The target is the CP-type G domain of the small ribosomal subunit biogenesis GTPase RsgA from Porphyromonas gingivalis.

Target sequence: LSKESHILGANLDAAVLVCTINDPVTTTVFIDRFLATAEAYRVPVILVFNKIDCYTQEDRLQLDRLSAVYTAIGYPCCHVSAITGEGLPDLKSLLDGKLTLLAGHSGVGKSSLINALIPHADLRTGAISQAHHTGMHTTTFSQMIDFPDLSPGSALIDTPGIKGF

Starting minibinder sequence: MSKIEKLARFRVKAIKNGEDPFDFDKPTKEEAFEEYIEYFKEVYGFVLGLTVDEVIELIYDLYNEKE

Structure prediction before any mutation:
């Protein structure tokens, strides 16, 4: 991508879509649109279902049902809690060695997840200012956060919510 | 077969079997089929490189597949 405004067209190794069963509800339509878009850009996706510490038994059944579909198709699915740390070691192992986009609705807990994955992170506030062609002023401001305890190059890119899929 | 194509086939089969794979209110078969046509046109047409007419034809072919 380098010059495109669409972040999925960037030179990414993976994308994480952070989802919640409720508060807010991440719909299967939203998930499938993200997956289709990522497939078009050939970016592998990891699905992360956050806030499991808050789930009722009904929520858990719904999570398991939904997760089973995506897992059977071939998408890695992690069930995590940024608060308790459940599931984070497995997720972290999937991110090792990768530049990974972190995406999701406002309210799914992206910031809490980042803080849980990388405590005391040295934030590189990166203004990815790209002067793309005459007439374009697509400036992407992204926070890049290195994993100090993983392989070199392991990092997360945090972007504002992606509602335009 | 790509993951997106596998997902599309799964969604069609679930709807044919009277299941609600979308975490909506449980639609009737007719409502589910109509909603899936619109969904499939929007989500999968681009990725599969199909025209609108080809998407509609694919959906009907998948819906009528022998199971």
């Amino acid at each position: 991508l380098s010059k495109e405004s669409h972040i999925l067209g960037a030179n990414l190794d993976a994308a994480v879509l952070v989802c919640t069963i409720n508060d807010p509800v991440t719909t299967t339509v939203f998930i499938d649109r993200f997956l289709a878009t990522a497939e078009a850009y050939r970016v592998p996706v990891i699905l992360v279902f956050n806030k499991i510490d808050c789930y009722t038994q009904e929520d858990r059944l719904q999570l398991d049902r939904l997760s089973a579909v995506y897992t059977a198709i071939g998408y890695p699915c992690c069930h995590v809690s940024a608060i308790t740390g459940e599931g984070l070691p497995d997720l972290k192992s999937l991110l090792d060695g990768k530049l990974t986009l972190l995406a999701g609705h406002s309210g799914v807990g992206k910031s809490s997840l980042i803080n849980a994955l990388i405590p005391h992170a040295d934030l590189r506030t990166g203004a990815i200012s790209q002067a793309h062609h005459t007439g374009m002023h697509t400036t992407t401001f992204s926070q890049m956060i290195d994993f100090p305890d993983l392989s070199p190059g392991s990092a997360l890119i945090d972007t504002p919510g992606i509602k335009g899929f | 077969m790509s993951k997106i194509e596998k997902l599309a086939r799964f969604r069609v089969k679930a709807i044919k079997n009277g299941e609600d794979p979308f975490d909506f209110d449980k639609p009737t078969k007719e409502e589910a089929f109509e909603e899936y046509i619109e969904y499939f046109k929007e989500v999968y047409g681009f990725v599969l490189g199909l025209t609108v007419d080809e998407v509609i034809e694919l959906i009907y072919d998948l819906y009528n597949e022998k199971e």

All structures and binding effects described here are computed predictions, not laboratory measurements.

What happens when the starting binder takes the mutations P21Y, F22M and F46V?

Prediction: Computed binding stays about the same. In the binder's loop, M22 settles against target R65 and L66 and D23 gains hydrogen bonds to target T28, while Y21 finds no lasting partner. In helix 2, the shorter V46 loses target A40. These gains and losses may cancel, and the starting design remains the baseline.

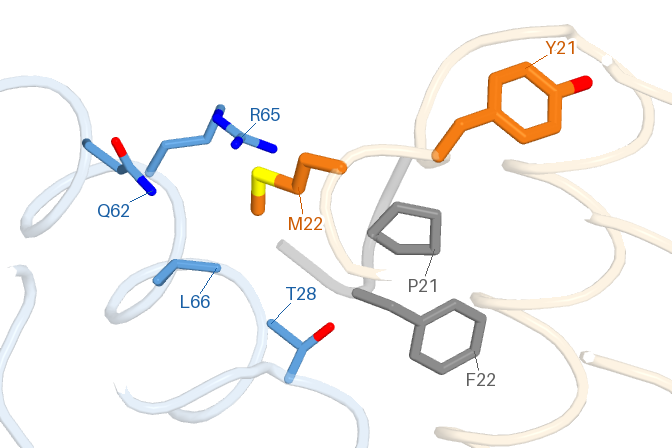
F22M and P21Y near target T28, Q62, R65 and L66, with the old binder overlaid on the new pose, old side chains gray, new ones orange and target residues blue. In every panel, a dashed line is a polar contact in that particular model; only those that persist from model to model count as bonds in the text.

What do D23L in the loop and F40M and G45A in helix 2 do?

Prediction: Predicted binding is much stronger. The binder shifts, and two previously unengaged positions join the interface: L23 rests on target T27, and the flexible M40 lies along target D32 and R33. A45 makes no steady contact, though alanine generally favors a helix more than glycine does. Target R33 loses its salt bridge to binder E42 but gains a hydrogen bond to the backbone of binder Y39. No mutation can be credited alone, and all three enter the baseline.

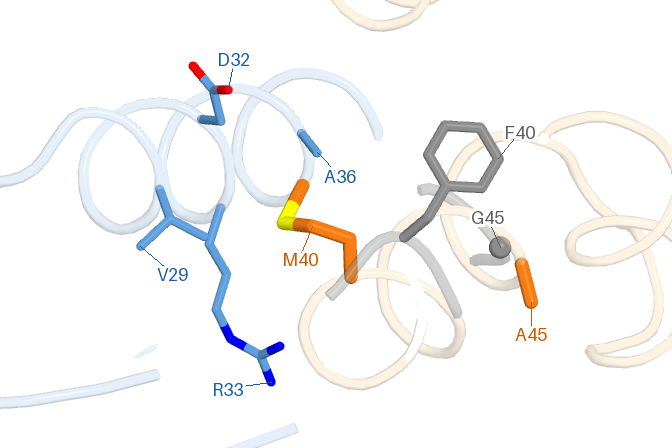
F40M and G45A with target V29, D32, R33 and A36, the old binder overlaid on the new pose.

How does the design fare with L7I in helix 1 and F46L and V47A in helix 2?

Prediction: Predicted affinity is essentially unchanged. I7 keeps target D32 and I73 and adds L35 and Y75. The smaller L46 and A47 still meet target A40 but give up target Y41 and E39, respectively. Better packing on one helix may offset losses on the other. The baseline stays.

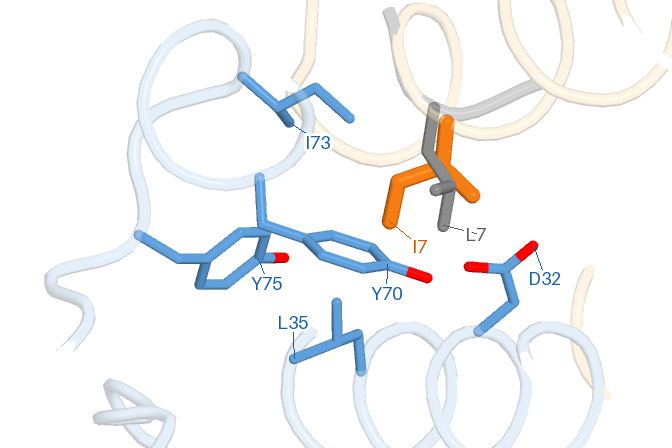
L7I among target D32, L35, Y70, I73 and Y75.

What if L7Y is paired with the loop mutation P21N?

Prediction: The pair is predicted to diminish binding greatly. In the baseline, L7 sits against target D32 and I73, and the P21 backbone hydrogen-bonds to that of target V29. The mutant cannot be placed reliably, so no new contacts explain the result, though tyrosine may be too bulky at position 7. Neither mutation is kept.

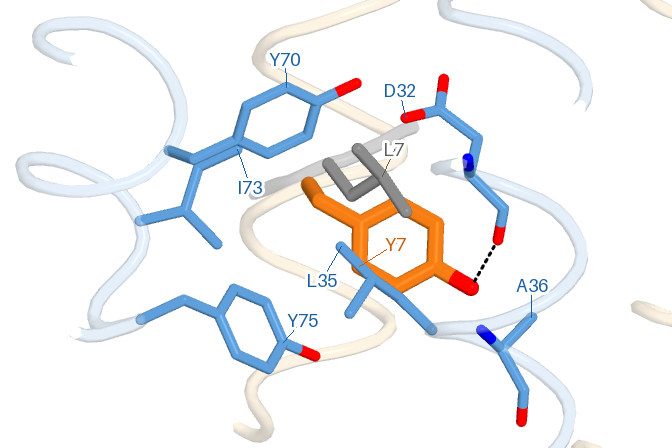
L7Y with target D32, L35, A36, Y70, I73 and Y75.

What comes of combining R11N, P21V and V43T?

Prediction: Computed binding goes down sharply. In helix 1, R11 forms a salt bridge with target D32 and a hydrogen bond with target Y70. The short, neutral N11 hydrogen-bonds to target T28 and D32 but cannot replace the charge pairing. V21 loses the backbone bond to target V29, and T43 in helix 2 only grazes target L1, A36 and T37, where valine fits closely. Any of these losses could matter, and the baseline stands.

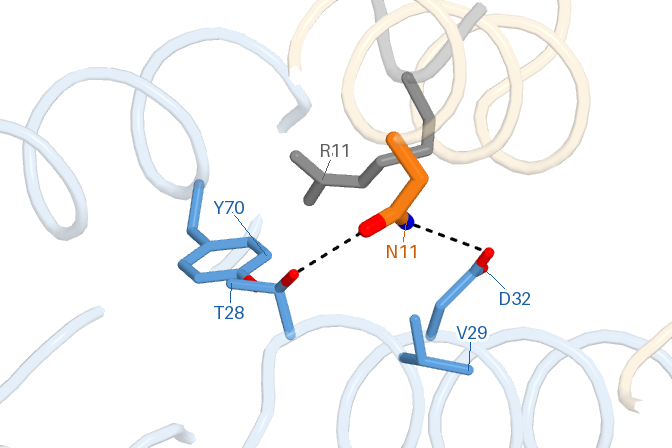
R11N beside target T28, V29, D32 and Y70.

How do I4W and F10L, both in helix 1, affect binding?

Prediction: Predicted affinity decreases greatly. W4 adds target L35 to the contacts isoleucine makes with target A36 and E39, but L10 only brushes target V69, on which F10 rests. The backbone bond from binder Y39 to target R33 also disappears. Extra bulk at 4 or lost bulk at 10 may unseat the helix, and both mutations are dropped.

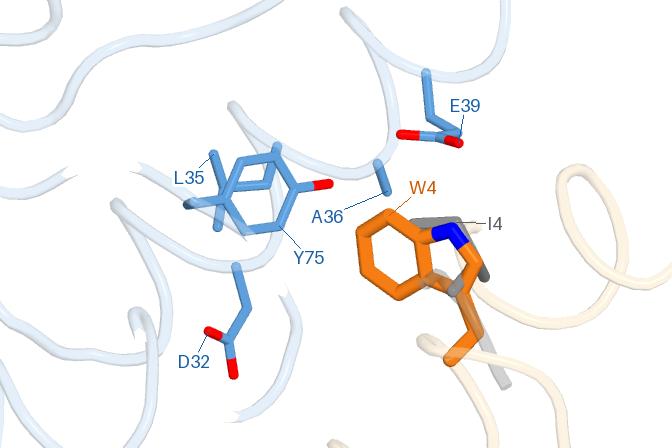
I4W near target L35, A36 and E39.

What is the effect of L7R with F10T?

Prediction: Predicted binding is much weaker. L7 and F10 normally cover target I73 and V69, and a charged arginine and a small polar threonine plausibly suit that nonpolar surface poorly. No dependable pose emerges to confirm this, and the baseline is unchanged.

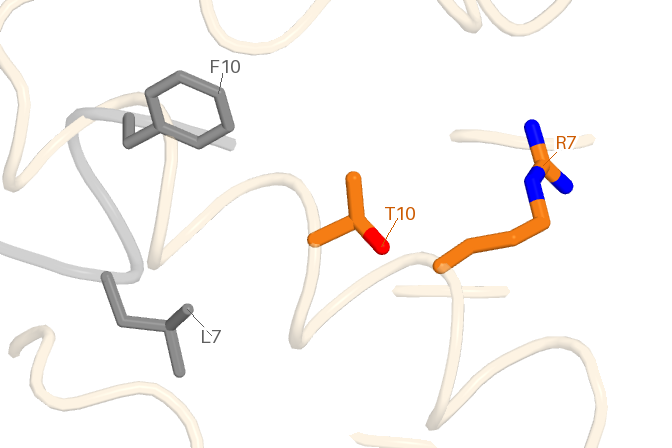
L7R and F10T, with the old binder overlaid on the new pose.

What about K3F and F10I in helix 1, together with P21H?

Prediction: Computed binding goes down a long way. F3 keeps lysine's contacts with target E39, G74 and Y75, I10 keeps target V69, and both add target I73. H21, however, disengages, losing the backbone bond to target V29. Proline's rigidity may help shape this loop, although its role is not isolated. None of the mutations is kept.

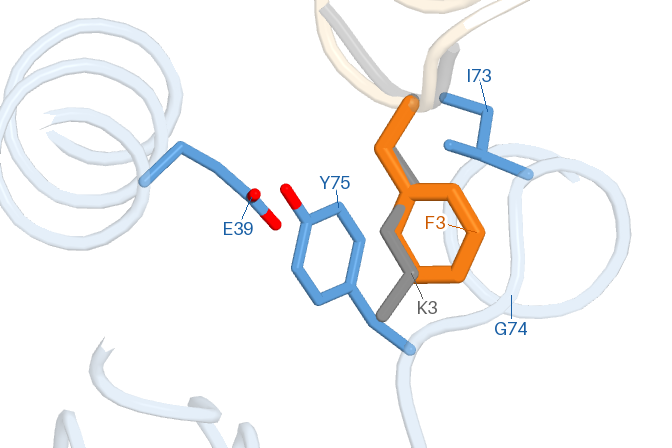
K3F beside target E39, I73, G74 and Y75.

How does the binder respond to F10Y, P21G and V47H?

Prediction: The set is predicted to diminish binding severely. Y10 still lies on target V69, and H47 keeps target E39 and A40 while adding a hydrogen bond to the A40 backbone. The flexible G21 loses the backbone bond to target V29. A looser loop or polar groups at nonpolar contacts could be responsible, and the baseline holds.

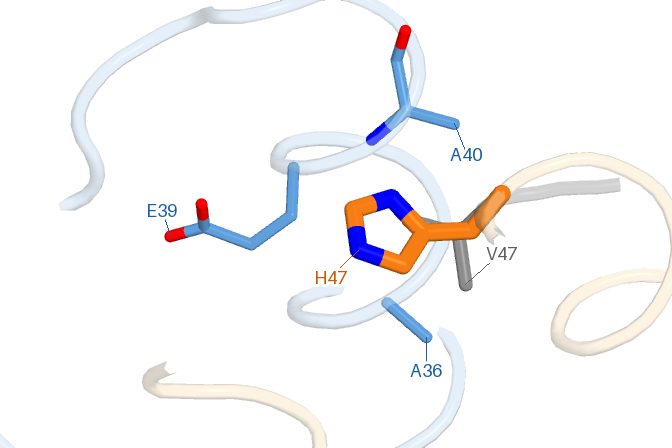
V47H near target A36, E39 and A40.

What follows from E42D and F46L in helix 2?

Prediction: Predicted affinity increases. E42 has no steady partner in the baseline, whereas the shorter D42 forms a salt bridge with target R33. L46 keeps target L1 and A40 but lets go of target Y41. The new charge pair is a plausible cause, though D42 is not tested alone. Both mutations join the baseline.

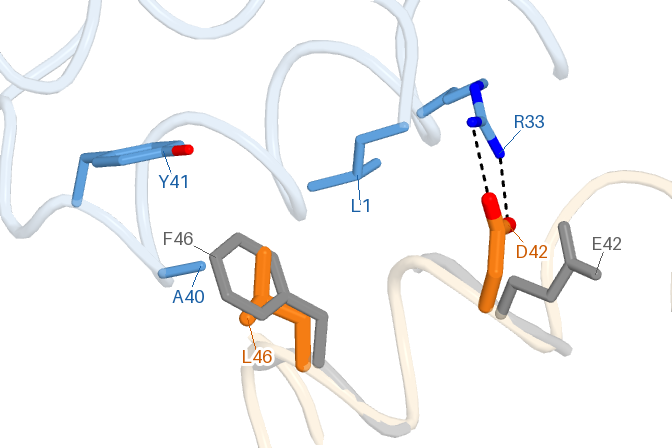
F46L and E42D with target L1, R33, A40 and Y41.

What happens with K3N in helix 1 and Y39S in helix 2?

Prediction: Computed binding holds about level. N3 retains target I73 and Y75 but not E39 or G74. S39 loses the ring's packing against target V29 and R33, yet keeps the backbone hydrogen bond to R33, which needs no particular side chain. Binder P21 loses its bond to target V29 here too, so that bond seems dispensable in some settings. The baseline stays as it is.

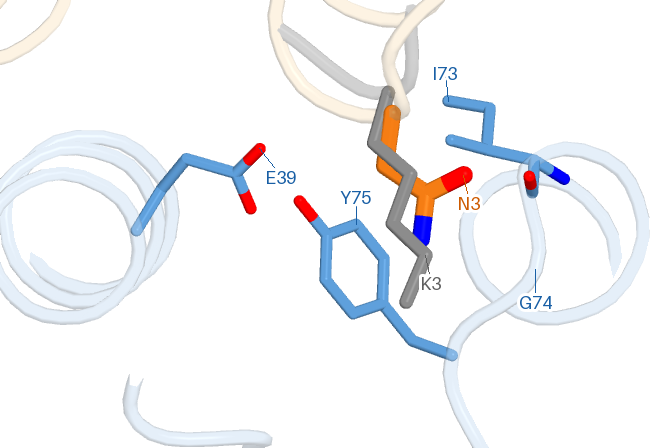
K3N beside target E39, I73, G74 and Y75.

What does L7I do alongside K41A?

Prediction: The pair is predicted to boost binding slightly. The branched I7 reaches target L35 as well as D32 and I73, while position 41 in helix 2 has no steady target contact before or after. Isoleucine may fit a little more snugly, but the earlier design containing it shows no net gain, and K41A could contribute indirectly. Both are carried into the baseline.

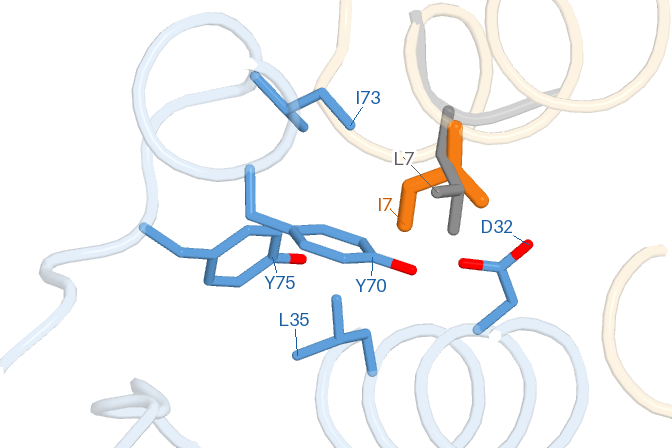
L7I surrounded by target D32, L35, Y70, I73 and Y75.

How do Y39F and M40F, neighbors in helix 2, play out?

Prediction: Predicted binding is far weaker. Both positions keep their partners, target V29 and R33 for F39 and target D32 and R33 for F40. In the loop, however, binder P21 parts from target V29 and binder L23 from target T27. The local contacts do not explain the drop, though a rigid ring at 40 or the missing hydroxyl at 39 might disturb the loop. Neither is adopted.

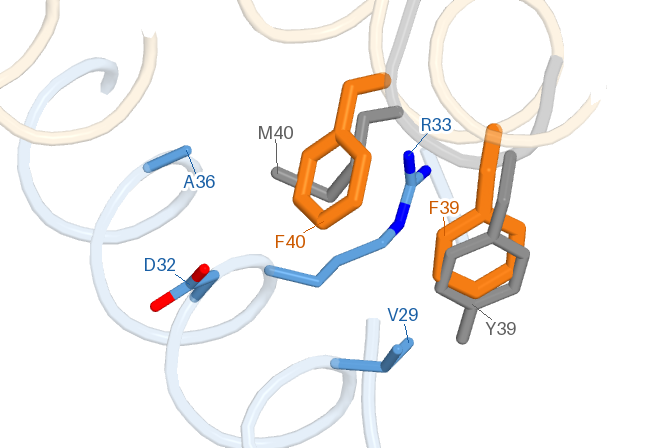
M40F and Y39F with target V29, D32, R33 and A36.

What if the binder carries K6Y, F10Y and Y39D?

Prediction: Predicted affinity decreases steeply. In helix 1, Y6 touches target I73 as lysine does, while Y10 keeps target V69 but loses I73. D39 preserves the backbone bond to target R33 but sheds the packing on target V29 and R33. The design with S39 tolerates that loss, so likelier causes include a new negative charge near target D32 or the added tyrosines. The baseline is retained.

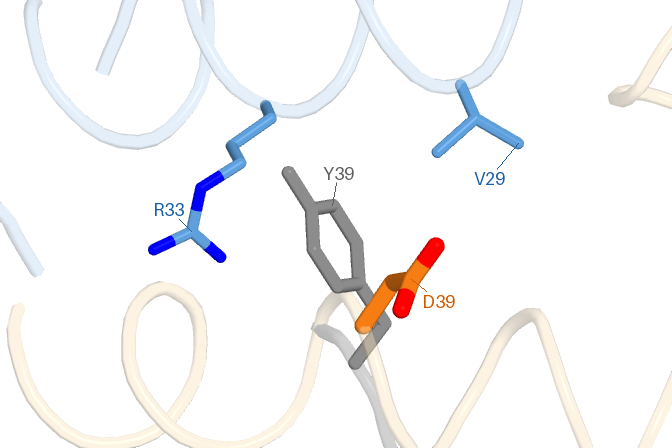
Y39D beside target V29 and R33.

What results from K3I with V47F?

Prediction: Computed binding goes down substantially. I3 holds target E39 and Y75 but loses I73 and G74. In helix 2, F47 contacts target E39 and A40 but no longer A36. The ring may be too large to sit where valine does, though the two effects cannot be separated. Both mutations are left behind.

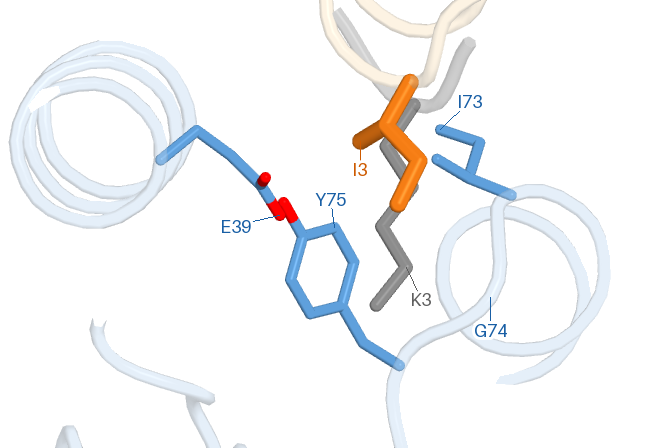
K3I near target E39, I73, G74 and Y75.

And what of R11N with V47Y?

Prediction: These mutations are predicted to diminish binding greatly. N11 offers target D32 a hydrogen bond in place of a salt bridge and does not reach target T28 or Y70. Y47, like F47, loses target A36. This fits a preference for a long cation at 11 and a compact residue at 47, and the baseline keeps both.

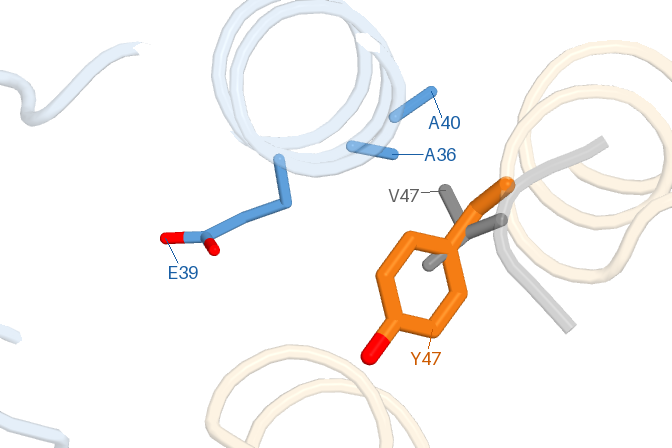
V47Y beside target A36, E39 and A40.

How does R11N behave when its partner is P21F?

Prediction: Predicted binding is much weaker. F21 spreads over target T28, Q62, R65 and L66, and its backbone bond moves from target V29 to T28. N11 again lacks the salt bridge to target D32 and the bond to target Y70. The broader loop contact apparently fails to compensate, or carries its own cost. The baseline does not change.

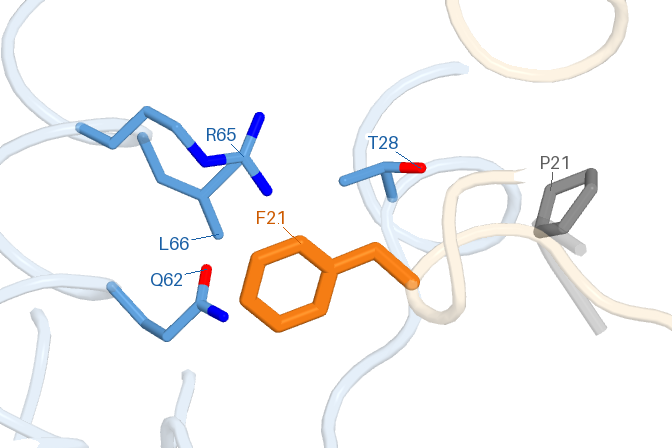
P21F with target T28, Q62, R65 and L66, the old binder overlaid on the new pose.

What do I7L and P21L do together?

Prediction: Predicted affinity decreases. L7 touches the same target residues as I7, namely D32, L35 and I73. L21 loses both the packing and the backbone bond with target V29, while binder F22 and L23 slide from target V29 and T27 to Q62 and T28. The rearranged loop seems the likelier cause, though reverting position 7 may contribute. Neither mutation is kept.

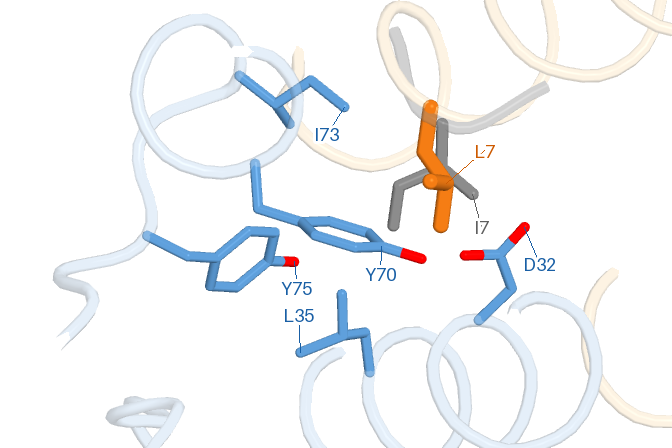
I7L among target D32, L35, Y70, I73 and Y75.

Which design comes out best overall?

It is the baseline carrying L7I, D23L, F40M, K41A, E42D, G45A and F46L. Its predicted binding is much stronger than that of the starting design, and its interface is modelled with confidence.

Final sequence: MSKIEKIARFRVKAIKNGEDPFLFDKPTKEEAFEEYIEYMADVYALVLGLTVDEVIELIYDLYNEKE

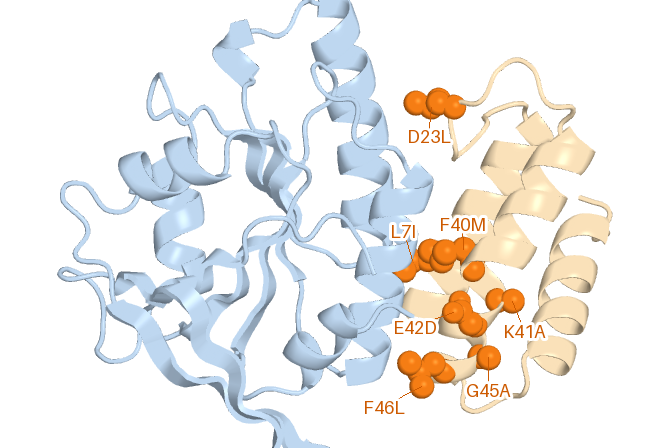
The whole final complex, with the target pale blue, the binder pale orange and side chains that differ from the start as orange spheres.

What does this target want from a binder?

On helix 1, the predictions favor hydrophobic side chains of matched size: I4 against target A36, isoleucine or leucine at 7 against target L35 and I73, and F10 over target V69 and I73. Beside them, R11 supplies the charge and reach to pair with target D32 and hydrogen-bond to target Y70. In the loop, they favor P21 against target V29 and the nonpolar L23 on target T27.

On helix 2, they favor a flexible M40 along target D32 and R33, a short acidic D42 paired with that arginine, and aliphatic V43, L46 and V47 over the target surface around A36 and A40. Binder positions 3 and 39 accept asparagine and serine together, but designs with other replacements there fare poorly.

The predictions disfavor designs that put tyrosine or arginine at binder position 7, put rings at 4 or 47, restore phenylalanine at 40, or replace F10 or R11. The same goes for replacing P21 once the loop lies against target V29. Because every design changes several residues at once, these preferences are inferred from combinations, and added contacts alone do not reliably raise predicted affinity.